The target is a DUF4292 domain-containing protein from the FCB group of bacteria.

Target sequence: MKRLVLPLLALLMVSGCSHRYYAEDLKSLSEADQGANTTVADDGTVTFTQGRLEISVRPMTDDELNRQFADYSSEGADSRNPYTFGNSTYFRSGETPQRFTVFRVSVSNYEYPKVYLDPTKVFITTSNGRKYYSLTLDMLEIYYRRYILGGSGGNAPGVDGIAYNVWNERDAILRRTLFADEQLFSAQERVGYLVFKPLSMDVDKLSVHVSDVVIRFDYQGDPAESIDIEMHFEREIGRIYPDGSRVASGS

Starting minibinder sequence: MSEEISEEEEEEELRKEILEALELRKEGKLSREQEFYLDEMIDQYIFGENYDEAMKVLEKFFKAR

The two are predicted to dock like this:
């Protein structure tokens, strides 16, 4: 028996359903619903503060990412924005799906001699028991490798030069804008993106765990003290019926 | 919901092994067959409906030389 808390694809495979699913953009929960030492700005940025160390997480929308990379978010298959499908209307629904779940993360270190936030240790837990880890640069490079082979169907290397150029441009953007896997020294700040696979359409509440942030190293350079940070987000999900009506889940 | 807990455990195991394999690849320690299964494992990890197919590929990765 399939669990009724199924992935979106499994729900679509039930067939005979006269509805579609929707999910709105993620929003941060209010400060009252965040943990200690955590504030929420007007733009939805959630900031943890310990002394003069600040760590911020903000959920990004496709519109925001497309505006930041406007020169790369043209319509069609050649959109070079590595975080979205751009302004593409290629999809038959007439709607552009979300390619990834993306957060902007910043660290401002005016407190410790050296801090290390390892992006590979950041994960999402959901109220319905799912877990997602961030995707690394290596994983994203492999994800996009499929587009080098594109619609050419296994052409010889170098034959599809347009697809290879698009891959290179996406890779260049990723290398410049993903949150860097590097230590952060005193009086330094860093901003970058964390990327997750698209959340299942049954996810309405989640927590981003910025785990094992090293704030002290011993004399050999090994981690000696870490903190764990948890930030909370939600979104409306539900069904859209053929008459255009929307029914929110969780009533 | 034990299956959801089981998927969480599969995610953690799969992720750990992928990260370790990526490190070995950077060090030049993977065979050609292992590199093939690593790529397939990452593909299934990202695109799969669940983690079952990626876990099967992980088994092949361990058997490869």
């Amino acid at each position: 028996m399939k669990r009724l808390v199924l992935p979106l694809l499994a729900l679509l495979m039930v067939s005979g359903c006269s509805h579609r699913y929707y999910a709105e953009d993620l929003k941060s929960l209010s400060e009252a619903d965040q943990g200690a030492n955590t504030t929420v700005a007007d733009d939805g940025t959630v900031t943890f503060t310990q002394g003069r160390l600040e760590i911020s997480v903000r959920p990004m929308t496709d519109d925001e990412l497309n505006r930041q990379f406007a020169d790369y978010s043209s319509e069609g298959a050649d959109s070079r924005n590595p975080y979205t499908f751009g302004n593409s209307t290629y999809f038959r629904s007439g709607e552009t799906p979300q390619r990834f779940t993306v957060f902007r993360v910043s660290v401002s270190n005016y407190e410790y001699p050296k801090v290390y936030l390892d992006p590979t240790k950041v994960f999402i837990t959901t109220s319905n028991g799912r877990k997602y880890y961030s995707l690394t640069l290596d994983m994203l490079e492999i994800y996009y490798r499929r587009y080098i082979l594109g619609g050419s169907g296994g052409n010889a290397p170098g034959v599809d030069g347009i697809a290879y150029n698009v891959w290179n441009e996406r890779d260049a953007i990723l290398r410049r804008t993903l949150f860097a896997d590097e230590q952060l020294f005193s009086a330094q700040e860093r901003v970058g993106y964390l990327v997750f696979k698209p959340l299942s359409m049954d996810v309405d509440k989640l927590s981003v765990h910025v785990s094992d942030v090293v704030i002290r190293f011993d004399y050999q350079g090994d981690p000696a003290e870490s903190i764990d940070i948890e930030m909370h987000f939600e979104r409306e999900i539900g069904r859209i019926y053929p008459d255009g009506s929307r029914v929110a889940s969780g009533s | 919901m034990s299956e959801e807990i089981s998927e969480e455990e599969e995610e953690e195991e799969l992720r750990k092994e992928i990260l370790e394999a990526l490190e070995l690849r950077k060090e030049g320690k993977l065979s050609r067959e292992q590199e093939f299964y690593l790529d397939e494992m990452i593909d299934q990890y990202i695109f799969g409906e669940n983690y079952d197919e990626a876990m099967k590929v992980l088994e092949k990765f361990f058997k490869a030389r």

All structures and binding effects described here are computed predictions, not laboratory measurements.

## Positions 8, 12 and 49

Is there any binding penalty from giving the binder glutamine in place of Glu8, tryptophan in place of Glu12 and isoleucine in place of Glu49? Yes, a penalty is predicted. The first two changes lie in helix 1 and the third in a loop. Neither design can be placed reliably on the target, so no contacts explain the difference. The starting design remains the parent, the best so far.

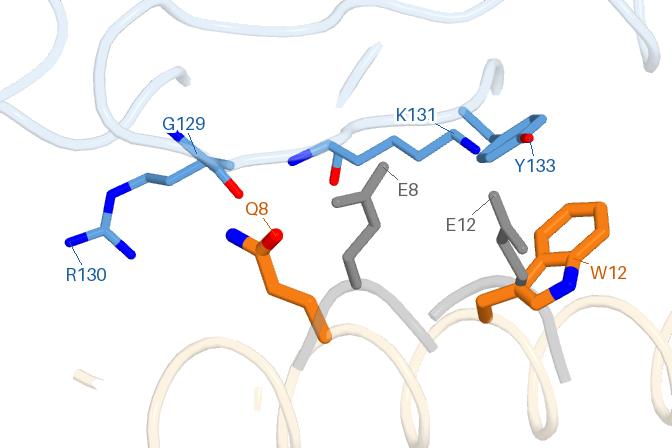
Glutamine in place of Glu8 and tryptophan in place of Glu12, with old side chains gray, new ones orange and target residues, including Lys131 and Tyr133, blue. Throughout, dashed lines are the polar contacts of just the one model drawn; some don't hold up in repeat predictions, and the text doesn't count them.

## Positions 15, 36 and 59

Is the mutant with tyrosine in place of Arg15, tyrosine in place of Phe36 and alanine in place of Glu59 a stronger binder than the parent? Yes, it is predicted to be far stronger, and it becomes the parent. A credible complex now appears. From helix 1, Tyr15 rests against the target's Thr120, Tyr133 and Met139 and hydrogen bonds to the backbone of Ser134, a setting that suits a ring with a polar tip. Binder residues Tyr36 and Ala59 make no lasting target contact, so Tyr15 is the likeliest contributor, though the changes are not separated.

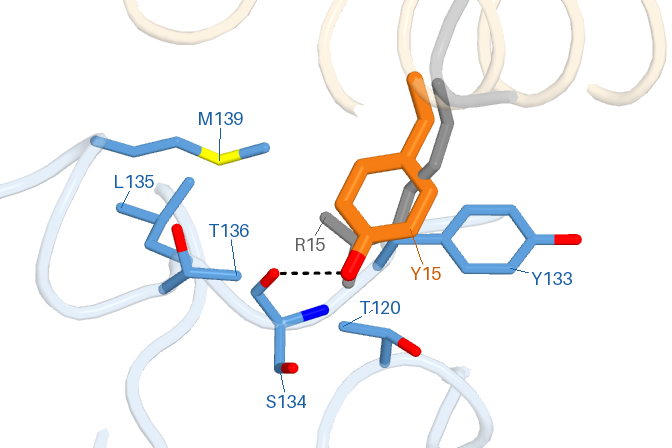
Tyrosine in place of Arg15, with target Thr120, Tyr133, Ser134 and Met139.

## Positions 7 and 15

How does the mutant with proline in place of Glu7 and arginine in place of Tyr15 stack up against the parent? Behind it in predicted binding. Arg15 still reaches target Tyr133 and hydrogen bonds to the backbones of Thr120 and Ser134, but misses Met139, and the binder's Ile18 and Leu19 lose packing too. Proline gives up the salt bridge from Glu7 to target Arg130. Either change could be responsible.

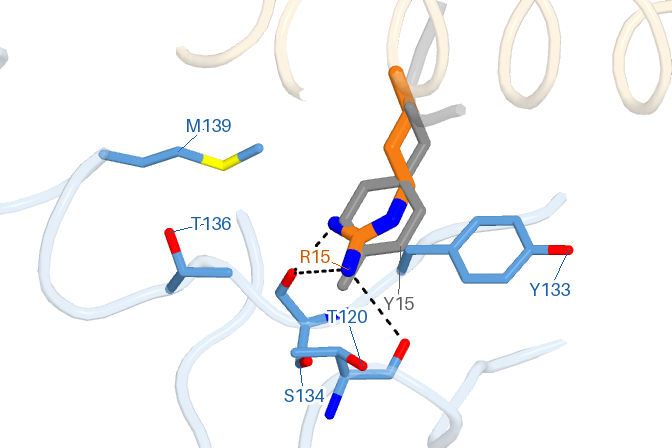
Arginine in place of Tyr15, with target Thr120, Tyr133, Ser134 and Met139.

## Positions 16 and 45

Does binding pay a price for histidine in place of Lys16 and phenylalanine in place of Tyr45? No, the prediction is a gain, and both are carried forward. Lys16 has no steady partner, whereas His16 lies against target Tyr133. In helix 2, Phe45 keeps a backbone hydrogen bond to target Lys197 but loses tyrosine's bond to the Tyr133 backbone and its packing with Leu135. The binder's Glu11 now bonds to that backbone, which may compensate.

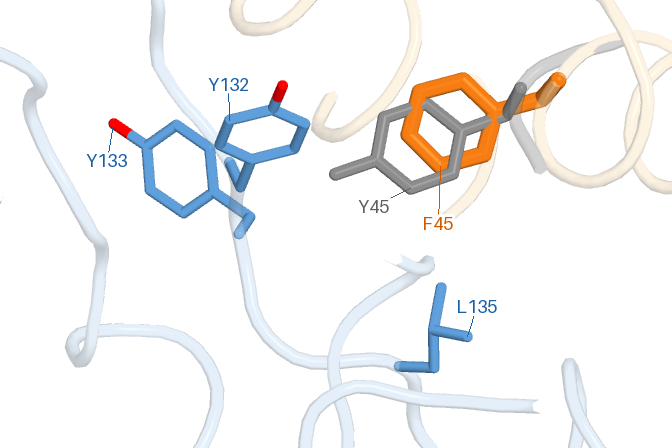
Phenylalanine in place of Tyr45, with target Tyr132, Tyr133 and Leu135.

## Positions 22 and 25

Do glutamine in place of Leu22 and tyrosine in place of Arg25 make a stronger binder? No, a weaker one is predicted. In helix 1, Leu22 sits against target Asp138 and Met139, which glutamine only grazes. Arg25 merely brushes target Ile142, and tyrosine finds no lasting partner. The loss of leucine's nonpolar packing seems the likelier cost.

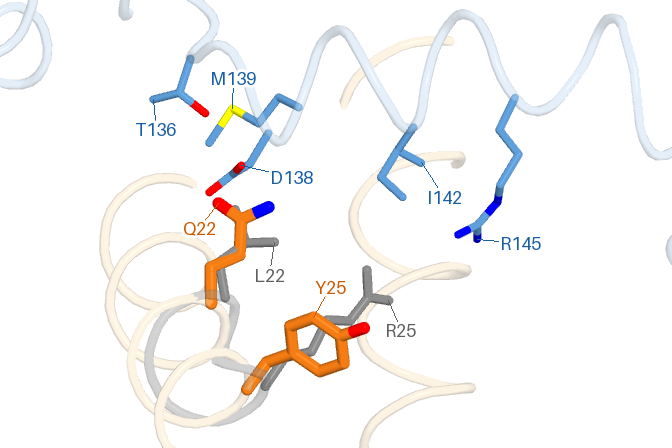
Glutamine in place of Leu22 and tyrosine in place of Arg25, with target Asp138, Met139 and Ile142.

## Positions 15 and 42

Where does the mutant with histidine in place of Tyr15 and arginine in place of Ile42 stand against the parent? Far behind in computed binding, with no reliable placement on the target. In the parent, both positions touch target Met139, and Ile42 also meets Ile142. A smaller, more polar ring and a new charge probably suit this greasy patch poorly.

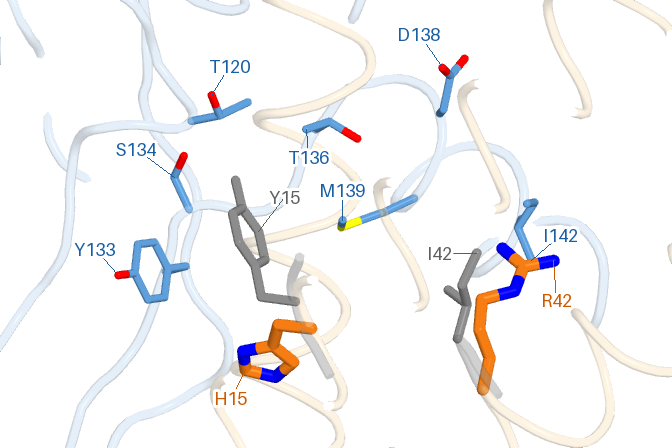
Histidine in place of Tyr15 and arginine in place of Ile42, laid onto the parent's pose, with target Tyr133, Met139 and Ile142.

## Positions 8, 11 and 51

Any binding penalty from arginine in place of Glu8, tyrosine in place of Glu11 and tryptophan in place of Tyr51? Yes, a large predicted one. Arginine forfeits the salt bridge to target Lys131. Glu11 lies along the target strand from Lys131 to Tyr133 and hydrogen bonds to its backbone, while tyrosine keeps only the packing with Tyr133. Position 51, in helix 3, has little contact to lose. Removing two acids beside this positively charged strand plausibly does the harm.

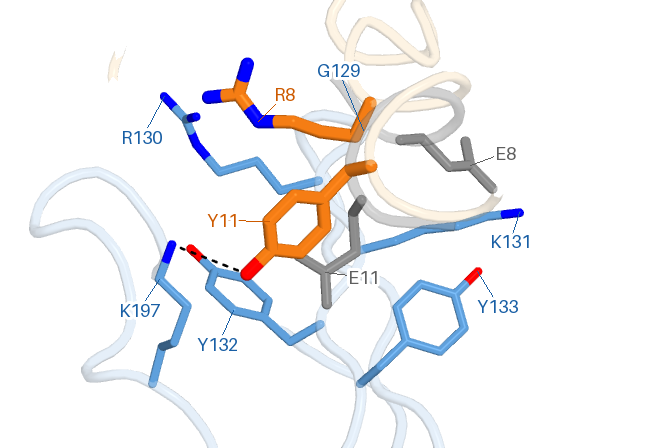
Tyrosine in place of Glu11 and arginine in place of Glu8, with target Arg130, Lys131 and Tyr133.

## Positions 8, 15 and 47

With proline in place of Glu8, tryptophan in place of Tyr15 and methionine in place of Phe47, is binding stronger? No, it is modelled as weaker. Tryptophan covers the same target residues as tyrosine but lacks the hydrogen bond to Ser134. Proline loses the salt bridge to target Lys131 and may disturb helix 1. Met47 preserves contact with target Tyr143 and Arg146, making it the least obvious suspect.

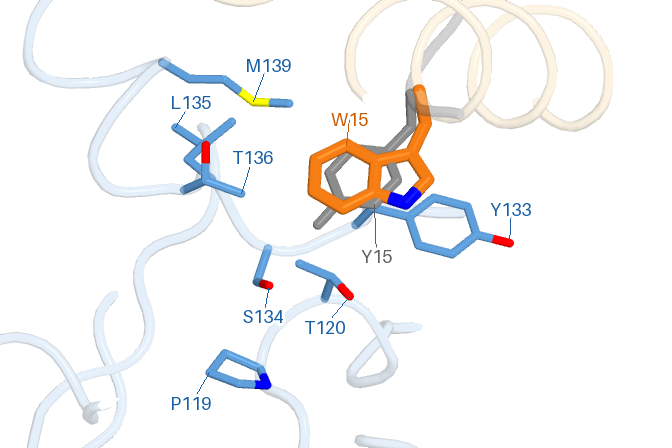
Tryptophan in place of Tyr15, with target Thr120, Tyr133, Ser134 and Met139.

## Positions 11 and 22

How does the mutant with serine in place of Glu11 and proline in place of Leu22 compare? Roughly level in predicted binding, so the parent stays. Serine still touches and hydrogen bonds to target Tyr133 but no longer reaches Lys131 or Tyr132, and proline loses leucine's hold on Asp138 and Met139. New hydrogen bonds from the binder's Glu12 and Tyr15 may offset this, though the contacts do not fully explain the tie.

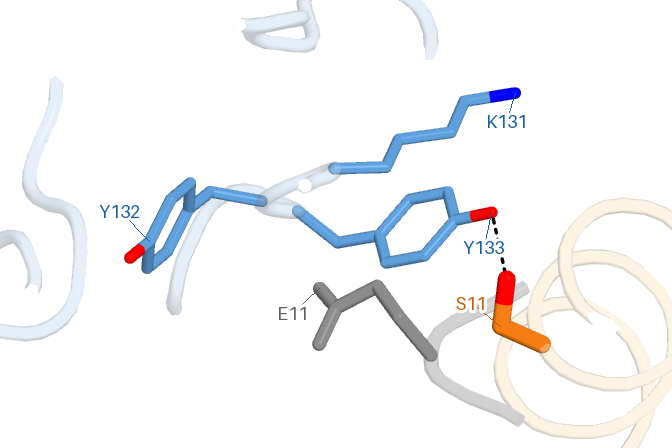
Serine in place of Glu11, with target Lys131, Tyr132 and Tyr133.

## Positions 15, 19 and 51

Is there a cost to leucine in place of Tyr15, histidine in place of Leu19 and glutamate in place of Tyr51? Yes, predicted binding falls steeply, and no trustworthy complex remains. In the parent, Tyr15 and Leu19 together cover target Thr120 and Met139, while Tyr51 is peripheral. Leucine has neither ring nor hydroxyl, and histidine brings polarity, so that shared packing probably breaks down.

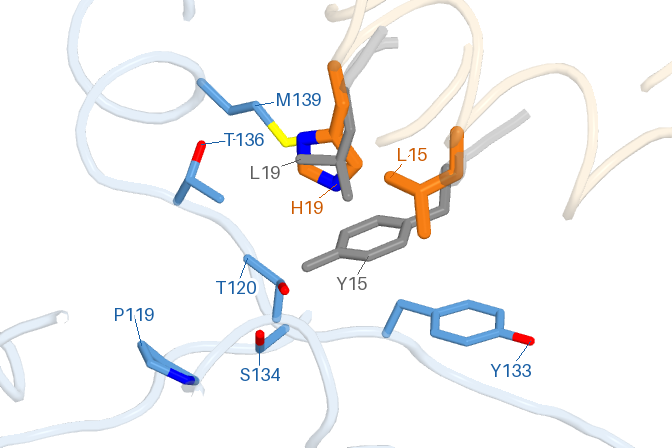
Leucine in place of Tyr15 and histidine in place of Leu19, with target Thr120, Tyr133 and Met139.

## Positions 18, 19 and 22

Do glutamine in place of Ile18, methionine in place of Leu19 and isoleucine in place of Leu22 strengthen binding? No, it is expected to be much weaker. All three parent side chains press on target Met139 from helix 1. Afterwards only Gln18 does, with Met19 keeping target Thr120 and Ile22 meeting Asp138 and Ile142. A thinner, more polar cover over Met139 is a reasonable explanation.

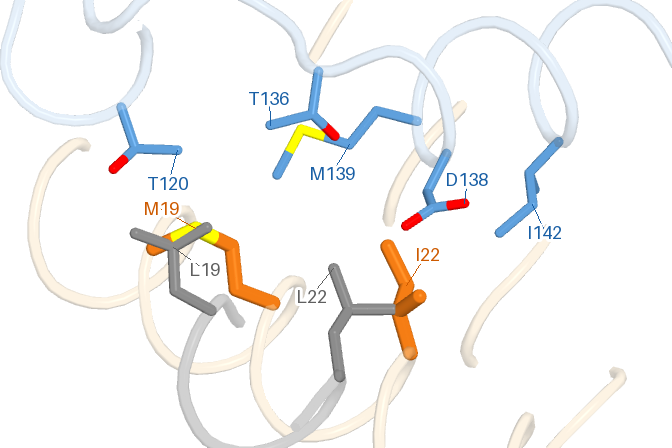
Isoleucine in place of Leu22 and methionine in place of Leu19, with target Thr120, Asp138, Met139 and Ile142.

## Positions 8 and 41

How does the mutant with alanine in place of Glu8 and threonine in place of Met41 stack up? Ahead in predicted binding, and it becomes the parent. Alanine still touches target Lys131 without the salt bridge, and the binder's Glu11 gains a bridge to target Lys197. Position 41 has no steady target contact before or after. Alanine's liking for helices may help, but neither change can be credited alone. The bridge from position 8 appears dispensable.

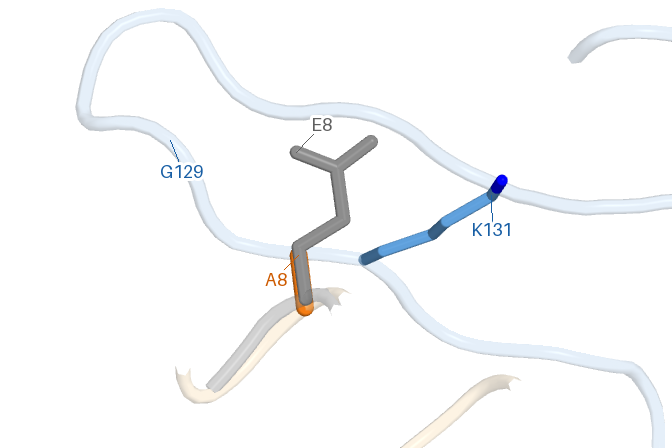
Alanine in place of Glu8, with target Gly129 and Lys131.

## Positions 15 and 45

Any penalty from leucine in place of Tyr15 and glutamine in place of Phe45? Yes, a large one is computed, and the binder has no dependable placement. The parent's Phe45 bonds to target Lys197 through the backbone, which glutamine could also do in principle. Suspicion therefore falls on losing the broad packing and hydrogen bond of Tyr15, especially as both Leu15 mutants fare alike.

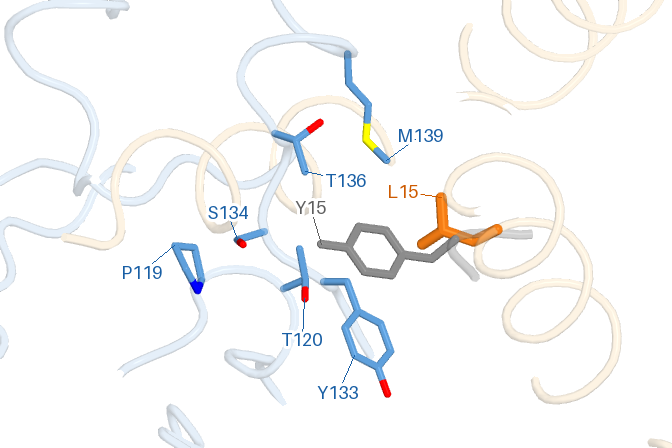
Leucine in place of Tyr15, laid onto the parent's pose, with target Thr120, Tyr133, Ser134 and Met139.

## Positions 15, 39 and 43

Is the mutant with alanine in place of Tyr15, methionine in place of Asp39 and tyrosine in place of Asp43 a stronger binder? No, it is predicted to be weaker. Of tyrosine's target partners, alanine retains only Tyr133. In helix 2, Met39 turns glancing contact into packing with target Ile142, Arg146 and Leu149, while Tyr43 loses the salt bridge to Arg146 but adds Tyr143 and Tyr147. This extra packing may be why the complex survives without the ring at position 15.

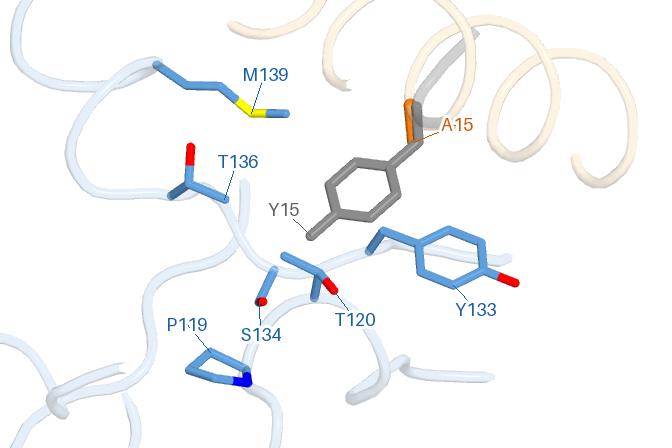
Alanine in place of Tyr15, with target Thr120, Tyr133, Ser134 and Met139.

## Positions 12 and 26

Where do leucine in place of Glu12 and arginine in place of Lys26 leave the binder? Far behind the parent in modelled binding. Arginine preserves lysine's salt bridge to target Asp138. Leucine stays against target Tyr133 but cannot pair with Lys131, and the binder's Glu7 and Glu11 also lose contacts along that strand. This suggests that the acid at position 12 helps anchor the early part of helix 1.

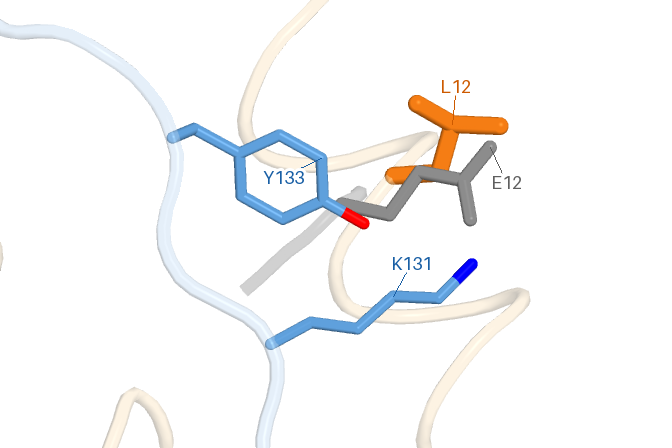
Leucine in place of Glu12, with target Lys131 and Tyr133.

## Positions 43 and 47

Is there a binding penalty from arginine in place of Asp43 and threonine in place of Phe47? None; a bonus is predicted, and both are kept. Threonine meets target Tyr143, as phenylalanine does. Arg43 only skims target Arg146, giving up aspartate's salt bridge, and the binder's Arg25 comes near the like charge of target Arg145. These contacts do not account for the gain.

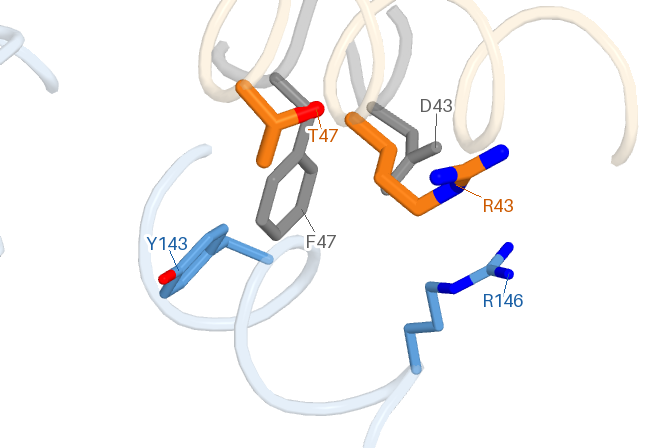
Threonine in place of Phe47 and arginine in place of Asp43, with target Tyr143 and Arg146.

## What the target wants

This last mutant is the best overall, and is predicted to bind far better than the start. It carries Ala8, Tyr15, His16, Tyr36, Thr41, Arg43, Phe45, Thr47 and Ala59.

Final sequence: MSEEISEAEEEEELYHEILEALELRKEGKLSREQEYYLDETIRQFITGENYDEAMKVLAKFFKAR

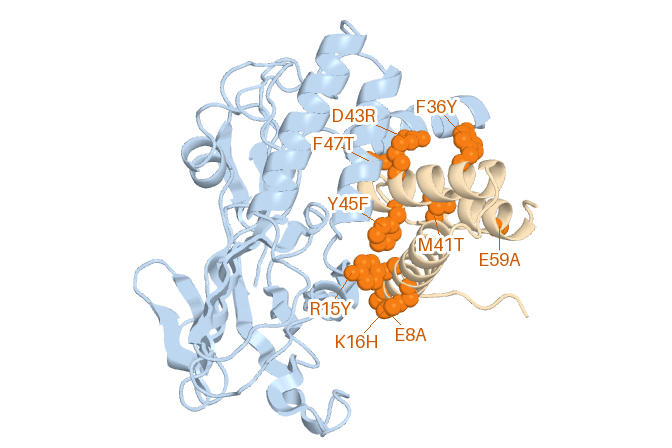
The final complex, with the target pale blue, the binder pale orange and side chains that differ from the start as orange spheres.

Because the changes come in groups, lessons about single positions are inferences. The predictions most consistently favor tyrosine at binder position 15, lying against target Thr120, Tyr133 and Met139 and bonding to the Ser134 backbone. They also favor nonpolar side chains around target Met139, supplied by the binder's Ile18, Leu19, Leu22, Ile42 and Ile46, although one mutant loses Leu22 at no net cost.

Charges border this core. Binder acids at 7, 11 and 12 pair with target Arg130, Lys197 and Lys131 respectively, acids at 39 and 40 with Arg145 and Arg146, and a base at 26 with Asp138. The favored binder also sets His16 against target Tyr133, bonds Phe45 to target Lys197 through the backbone, and accepts small side chains at 8 and 47.

The predictions argue against replacing the binder's Tyr15, bringing polar groups into the patch around target Met139, removing the acid at binder position 12 or putting a bulky ring at 11. They do not demand every salt bridge, since those from binder positions 8 and 43 are both lost in mutants with better computed binding.